The target is a peptidase S24/S26A/S26B/S26C domain-containing protein from Opitutae, possibly just one domain of it, and the starting design is a helical minibinder of 79 residues. Every structure and binding change described here is a computational prediction, not an observation.

Target sequence: MQRRVWQYLGLVSVLLVSAAARDEADSWIRGVYTGESPRPVLATEPEAWQQASRIADHTPGAFVLVGTGRSMQPLYASGTIMVLRQLPYGQLKRGQTVLYRNQQNKIVAHVLVAKARDGWRARGLNNGIHDMEPVQSDNLVGVVIAAYKPVTRAPSGTLATLRRPKPRTEN

Starting design: SLARRVKRAIREFERALAKGEGVDSVFDAEEIFNSDGDEEFVFAFMRLARLFKAGVVIKDKSMMREAIEGLKELLKEVE

Predicted structure:
Amino acid sequence: MQRRVWQYLGLVSVLLVSAAARDEADSWIRGVYTGESPRPVLATEPEAWQQASRIADHTPGAFVLVGTGRSMQPLYASGTIMVLRQLPYGQLKRGQTVLYRNQQNKIVAHVLVAKARDGWRARGLNNGIHDMEPVQSDNLVGVVIAAYKPVTRAPSGTLATLRRPKPRTEN
Amino acid sequence: SLARRVKRAIREFERALAKGEGVDSVFDAEEIFNSDGDEEFVFAFMRLARLFKAGVVIKDKSMMREAIEGLKELLKEVE
Repeated sequence: MQRRVWQYLGLVSVLLVSAAARDEADSWIRGVYTGESPRPVLATEPEAWQQASRIADHTPGAFVLVGTGRSMQPLYASGTIMVLRQLPYGQLKRGQTVLYRNQQNKIVAHVLVAKARDGWRARGLNNGIHDMEPVQSDNLVGVVIAAYKPVTRAPSGTLATLRRPKPRTEN
Repeated sequence: SLARRVKRAIREFERALAKGEGVDSVFDAEEIFNSDGDEEFVFAFMRLARLFKAGVVIKDKSMMREAIEGLKELLKEVE
């Protein structure tokens, strides 16, 4: 009995350490810290819309948008259903994915890399360089608080093609 | 009918855009599934309604107009 208890406790300790180490490694994508950006949940499209809508309807200042473009691959592929929330600029953290409005008046979803004197440095994960524009209090739109990657439960080797919902944010 | 519901949404969203006020008009996914539309139509409608609400939250009238124009195109499929 005492051997079984010690053996069980040892196994639990190993599993906890392994899980923590794996989560830390998954926080870095292409040399960028993304630990404050939610990992996409795999769901069928109906489940993804239902879950995203529930969060947005019960969270003040929240809204839902579908991501477009490739700048946030591999974290957020095109078609990712994102739940965003308006948050004060002072609450921004390194590794969050934010929406901000650029000088061309287009909404961009990128990761906060570092805070500088003129605002936050942001970067798309699939981009080679940081954005030229800082994220500031007057151009911040929201922070990604949840994400869903639609998948199909396709029968043998066939994926259903769904009509795309209109419109999406420009990237 | 689906057409009547889409027309109602367009009217409500156009009114909200004109007044600059928020709209609490919400299409429950369960309520939409109990209509005559298929899943593809329901998700197109849901995405456009959510786009309009996003525009209200972030005060982006261009986004609100884009959602309305999308709903007008969607209406053509069920008229």

The binder lays its third helix across a site formed by helix and strands. At one end, binder F43 rests on target E45 and P46, while binder M46 and R47 flank target W49, with R47 also reaching V66. In the middle, binder R50 lies along target W49, S53 and V64, hydrogen bonds to S53 and forms a salt bridge with D57.

Farther on, binder A54, V57 and I58 gather around target F63. A54 also touches target L65, V57 meets G61 and Q86 (with a backbone hydrogen bond to Q86), and I58 reaches V141. In the following loop, binder D60 pairs with target R101. This is the first working design, against which substitutions are judged until a variant surpasses it.

The first trial is M63D, in the binder's fourth helix, after which the modelled interface is much less stable. The methionine only grazes target L65 and I107, whereas the aspartate forms a salt bridge with target R168. The binder shifts: its I58 gains contacts with target R101 and I107, but its R47, R50 and A54 lose target V66, V64 and F63, respectively. The new ion pair apparently cannot repay the disturbed packing.

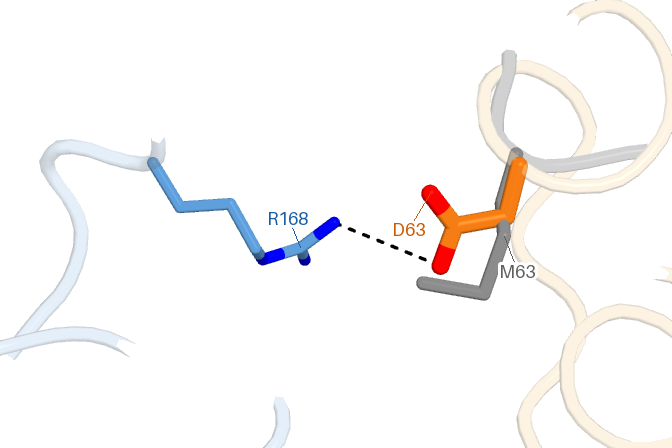
M63D beside target R168, with the old binder laid onto the new pose, the old side chain gray, the new one orange and the target's residues blue. Only one of the repeated predictions is pictured each time, with dashes for its possible hydrogen bonds; the discussion ignores those that don't recur across predictions.

With V57E installed, the binder is predicted to prove far inferior. The valine sits against target G61, F63 and Q86, but the glutamate variant cannot be placed reliably. A likely reason is that a carboxylate gives up water near the aromatic ring without finding a positive partner.

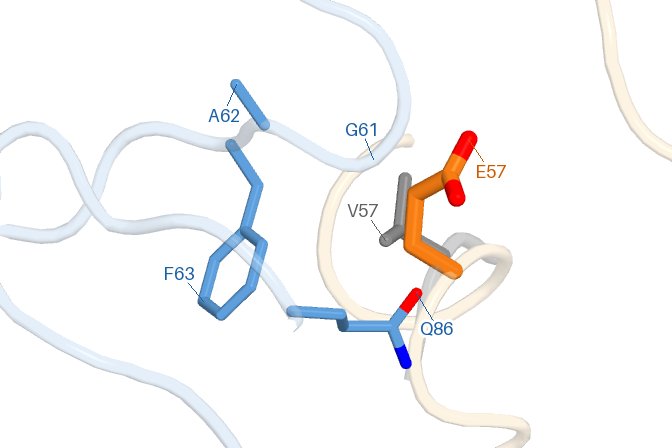
V57E laid onto the earlier design's pose, with target G61, A62, F63 and Q86.

The model says A67E, in the fourth helix, greatly weakens the interface. The alanine has no lasting contact with the target, and the variant finds no dependable binding position. Contacts do not explain this, though a larger, charged side chain might disturb the binder's own packing.

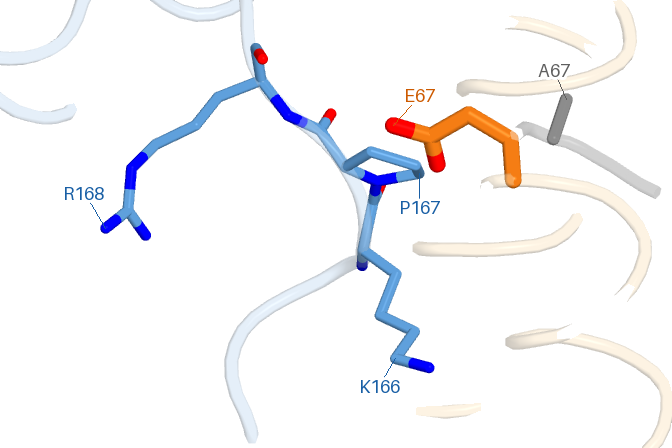
A67E laid onto the earlier design's pose, with target K166, P167 and R168.

Against the working design, R50Y is predicted to make a much poorer binder. Tyrosine keeps the contacts with target W49, S53 and V64 and hydrogen bonds to both S53 and D57. However, the salt bridge to D57 is gone, and binder V57 slips off target G61. A neutral hydrogen bond seems a poor replacement for the charge pair.

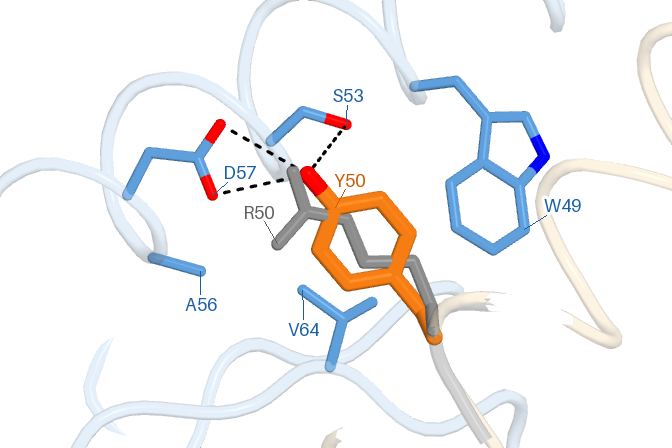
R50Y with target W49, S53, A56, D57 and V64.

Under E40P/R47K/L48I, all in the third helix, the interface is expected to become far weaker. Of the original residues, only R47 steadily touches the target, at W49 and V66, and the variant's placement is uncertain. Lysine keeps the charge but lacks arginine's flat guanidinium group, while proline and isoleucine could alter the helix. The loss cannot be assigned to any one substitution.

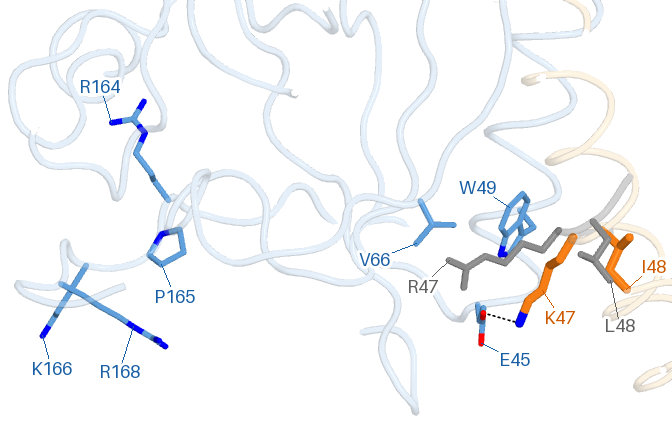
R47K and L48I with target E45, W49, V66, R164, P165, K166 and R168.

After I58V, the modelled interface is much less stable. Isoleucine spans target F63 and V141, whereas the valine variant has no trustworthy pose. Valine is just one carbon smaller, which suggests that this hydrophobic contact needs the full reach of isoleucine.

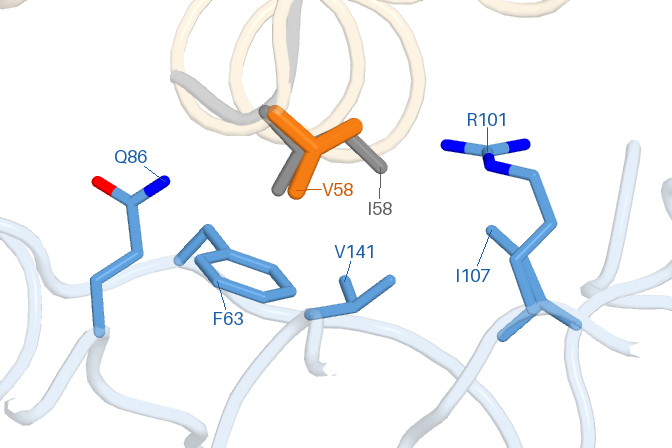
I58V laid onto the earlier design's pose, with target F63, Q86, R101, I107 and V141.

With E69K installed in the fourth helix, the binder is predicted to prove superior. Neither glutamate nor lysine holds a contact with the target, although the pose moves. The charge reversal may act through the binder's own stability or through longer-range electrostatics, but the contacts offer no explanation. E69K joins the working design.

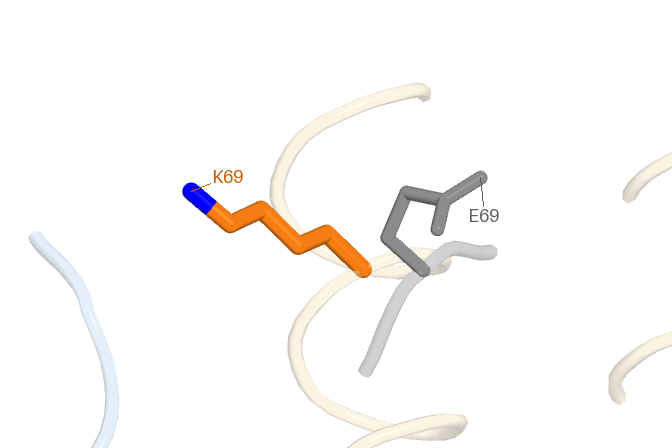
E69K, with no target residue close enough to be drawn.

The model says F41D leaves the interface about as strong as before. Although this position is on the third helix, neither residue engages the target, which may be why so drastic a change in chemistry is tolerated. The working design keeps F41.

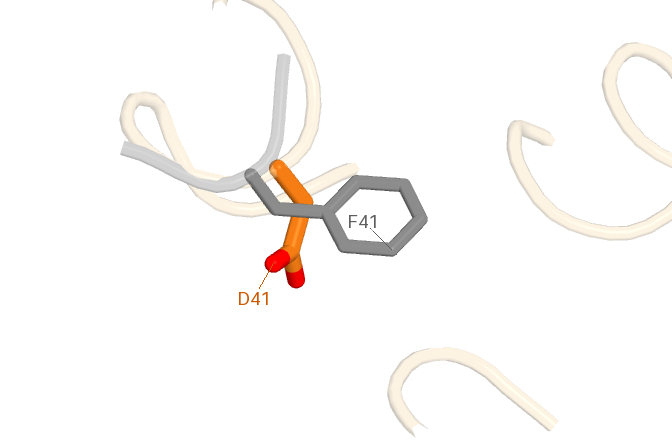
F41D, with no target residue close enough to be drawn.

Compared with the working design, R50M is predicted to yield a far poorer binder. Methionine can mimic arginine's long aliphatic stem, but it cannot supply the bonds to target S53 and D57, and the variant has no reliable placement. Together with R50Y, this points to the positive charge as an important part of the fit.

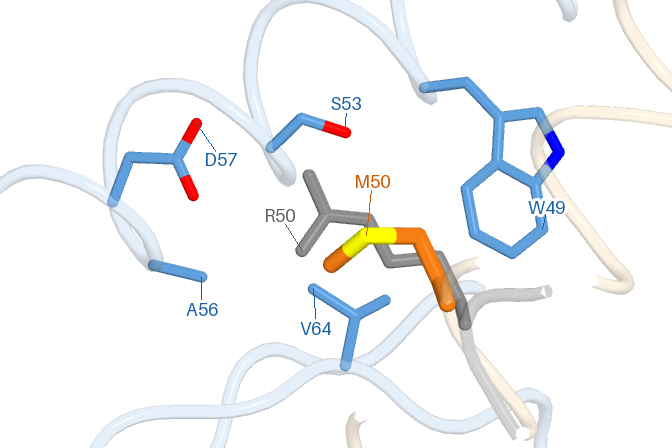
R50M with target W49, S53, A56, D57 and V64.

Under V26S/F41D/F43N, the interface is expected to become stronger. Binder positions 26, in a loop, and 41 stay clear of the target. At 43, a phenylalanine resting on target E45 and P46 gives way to an asparagine that still touches E45 and hydrogen bonds to both E45 and W49. The pose shifts, bringing binder A29 onto target W49 and, less favorably, binder E39 near the like charge of target E45.

A small amide plausibly suits this partly polar edge better than a phenyl ring. Still, although F41D alone made little difference, neither V26S nor F43N is tested separately, so the credit belongs to the set. All three enter the working design.

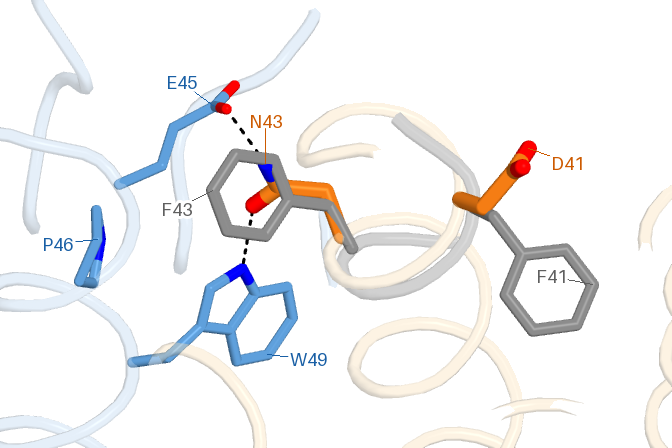
F43N and F41D with target E45, P46 and W49.

The modelled interface after A54W is far less stable. Alanine's methyl group nestles against target F63 and L65, and with tryptophan the binder cannot be positioned with confidence. The surface is hydrophobic, but there is probably no room for an indole where the helix approaches so closely.

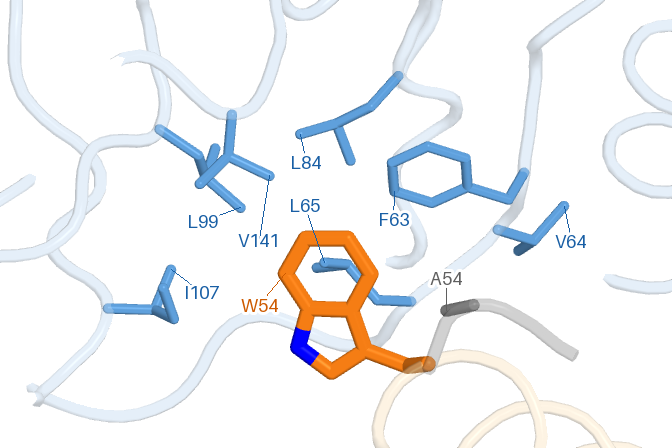
A54W with target F63, V64, L65, L84, L99, I107 and V141.

With V57I installed, the binder is predicted to be roughly equivalent. Isoleucine retains target F63 but gives up G61 and Q86. As the pose adjusts, binder F33, E39 and N43 gain packing against target Q50, P46 and W49, respectively, while binder A29 leaves W49 and Q50 and F33 leaves P46. The exchanges seem to cancel, and valine stays.

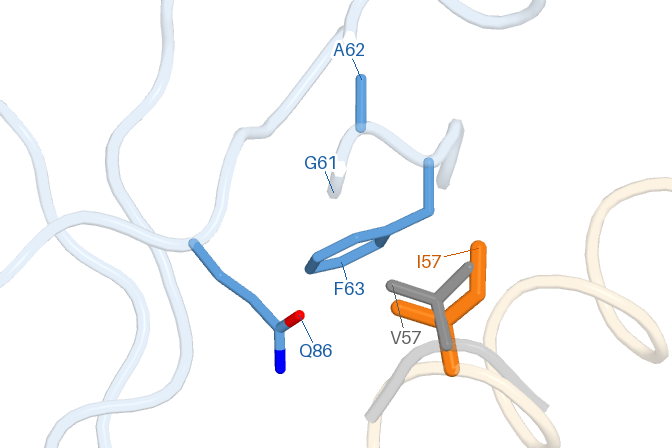
V57I with target G61, A62, F63 and Q86.

The model says V57Y sharply weakens the interface. Valine's contacts with target G61, F63 and Q86 give way to an uncertain pose. Taken with the glutamate and isoleucine variants, this suggests that the position needs a compact, nonpolar side chain and accepts only a little extra bulk.

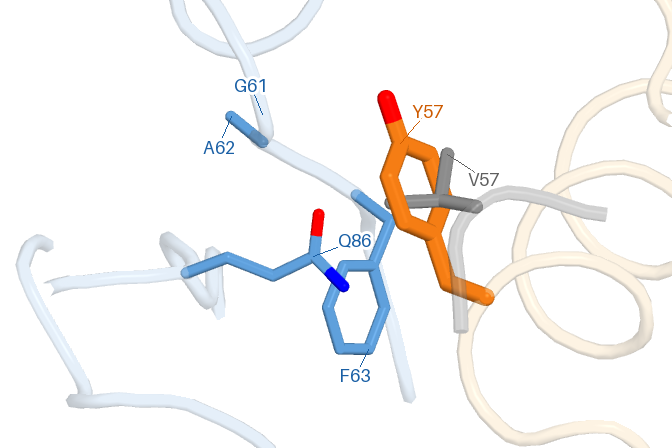
V57Y with target G61, A62, F63 and Q86.

Against the working design, the loop substitution G37D is predicted to leave binding essentially unchanged. Neither residue makes steady contact with the target. Binder E39 no longer sits close to target E45, but easing that apparent repulsion brings no net benefit, and G37 is retained.

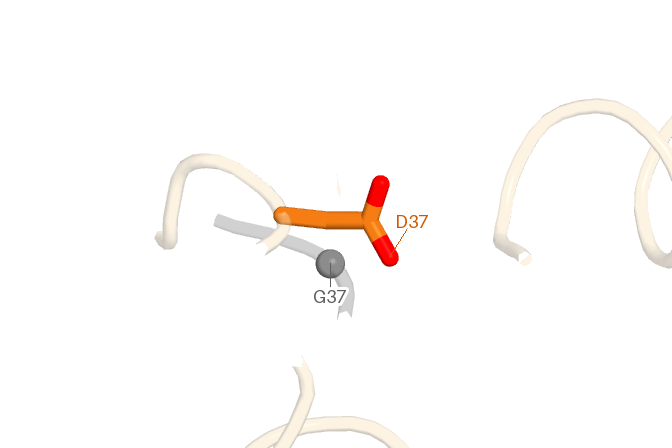
G37D, with no target residue close enough to be drawn.

Under A29L/R47Q/E66R, the interface is expected to become much weaker. Binder A29, on the second helix, lies against target W49 and Q50, binder R47 covers W49 and V66, and binder E66 has no regular partner on the target. The variant finds no dependable pose. Leucine may crowd the close approach at 29, or glutamine may cover W49 less well than arginine, but the trial cannot separate these effects from that of E66R.

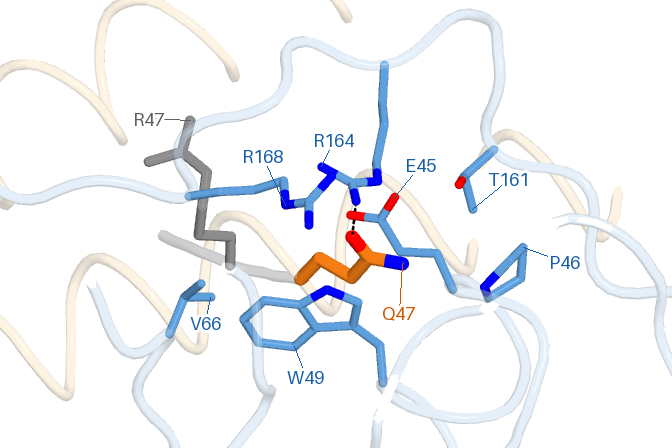
R47Q with target E45, P46, W49, V66, T161, R164 and R168.

After I32L, in the second helix, the modelled interface is more stable. Neither side chain steadily touches the target, yet the pose shifts and binder A29 and E30 gain backbone hydrogen bonds with target Q50. Leucine favors helices more than isoleucine does and packs differently, so it may help seat this helix against the target. I32L is carried forward.

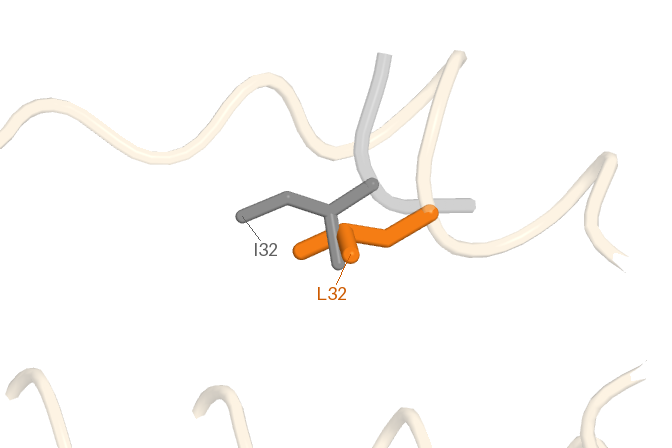
I32L, with no target residue close enough to be drawn.

With I58Y installed, the binder is predicted to prove far inferior. Isoleucine's fit against target F63 and V141 is replaced by a pose too uncertain to interpret. Since the smaller valine also fares badly, this spot appears to select for size and shape as well as hydrophobicity.

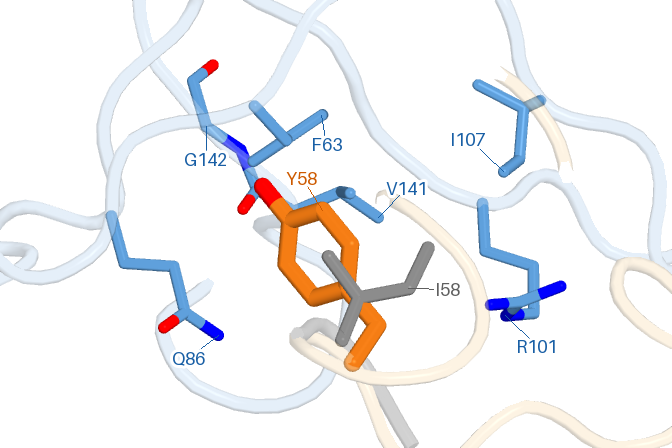
I58Y laid onto the earlier design's pose, with target F63, Q86, R101, I107, V141 and G142.

The best design overall carries V26S/I32L/F41D/F43N/E69K. It is predicted to bind far better than the starting design, and its interface is modelled with confidence.

Final design: SLARRVKRAIREFERALAKGEGVDSSFDAEELFNSDGDEEDVNAFMRLARLFKAGVVIKDKSMMREAIKGLKELLKEVE

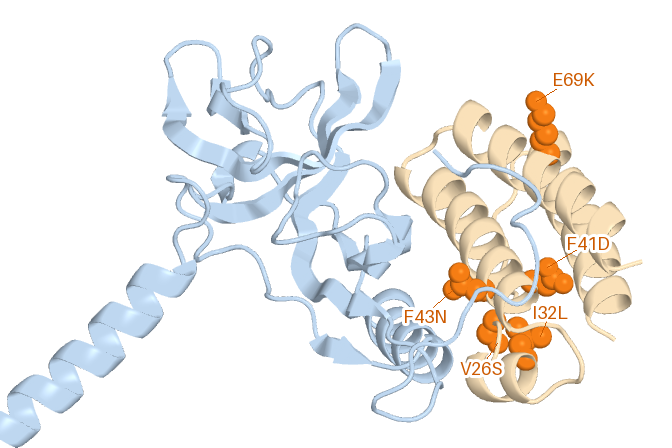
The whole final complex, with the target pale blue, the binder pale orange and the side chains that differ from the start as orange spheres.

The predictions favor a binder that surrounds target W49 and F63 with closely fitted side chains. Binder R50 is best left as arginine, lying along W49 and pairing with target D57. Near F63, the preference is for a small alanine at binder position 54, valine or isoleucine at 57, and isoleucine at 58. Binder M46 and R47 flank W49, and binder D60 and D38 form salt bridges with target R101 and R164, though none of these is tested alone.

The predicted gains come around this core. In the best design, a small polar N43 hydrogen bonds to target W49, and the second helix engages the target through A29, E30 and F33, with backbone hydrogen bonds to Q50. Positions that do not touch the target, such as 32 and 69, are also worth exploring. The predictions argue against aromatic bulk at 54, 57 or 58, a shorter side chain at 58, a neutral residue at 50, and acidic residues at 57, 63 or 67.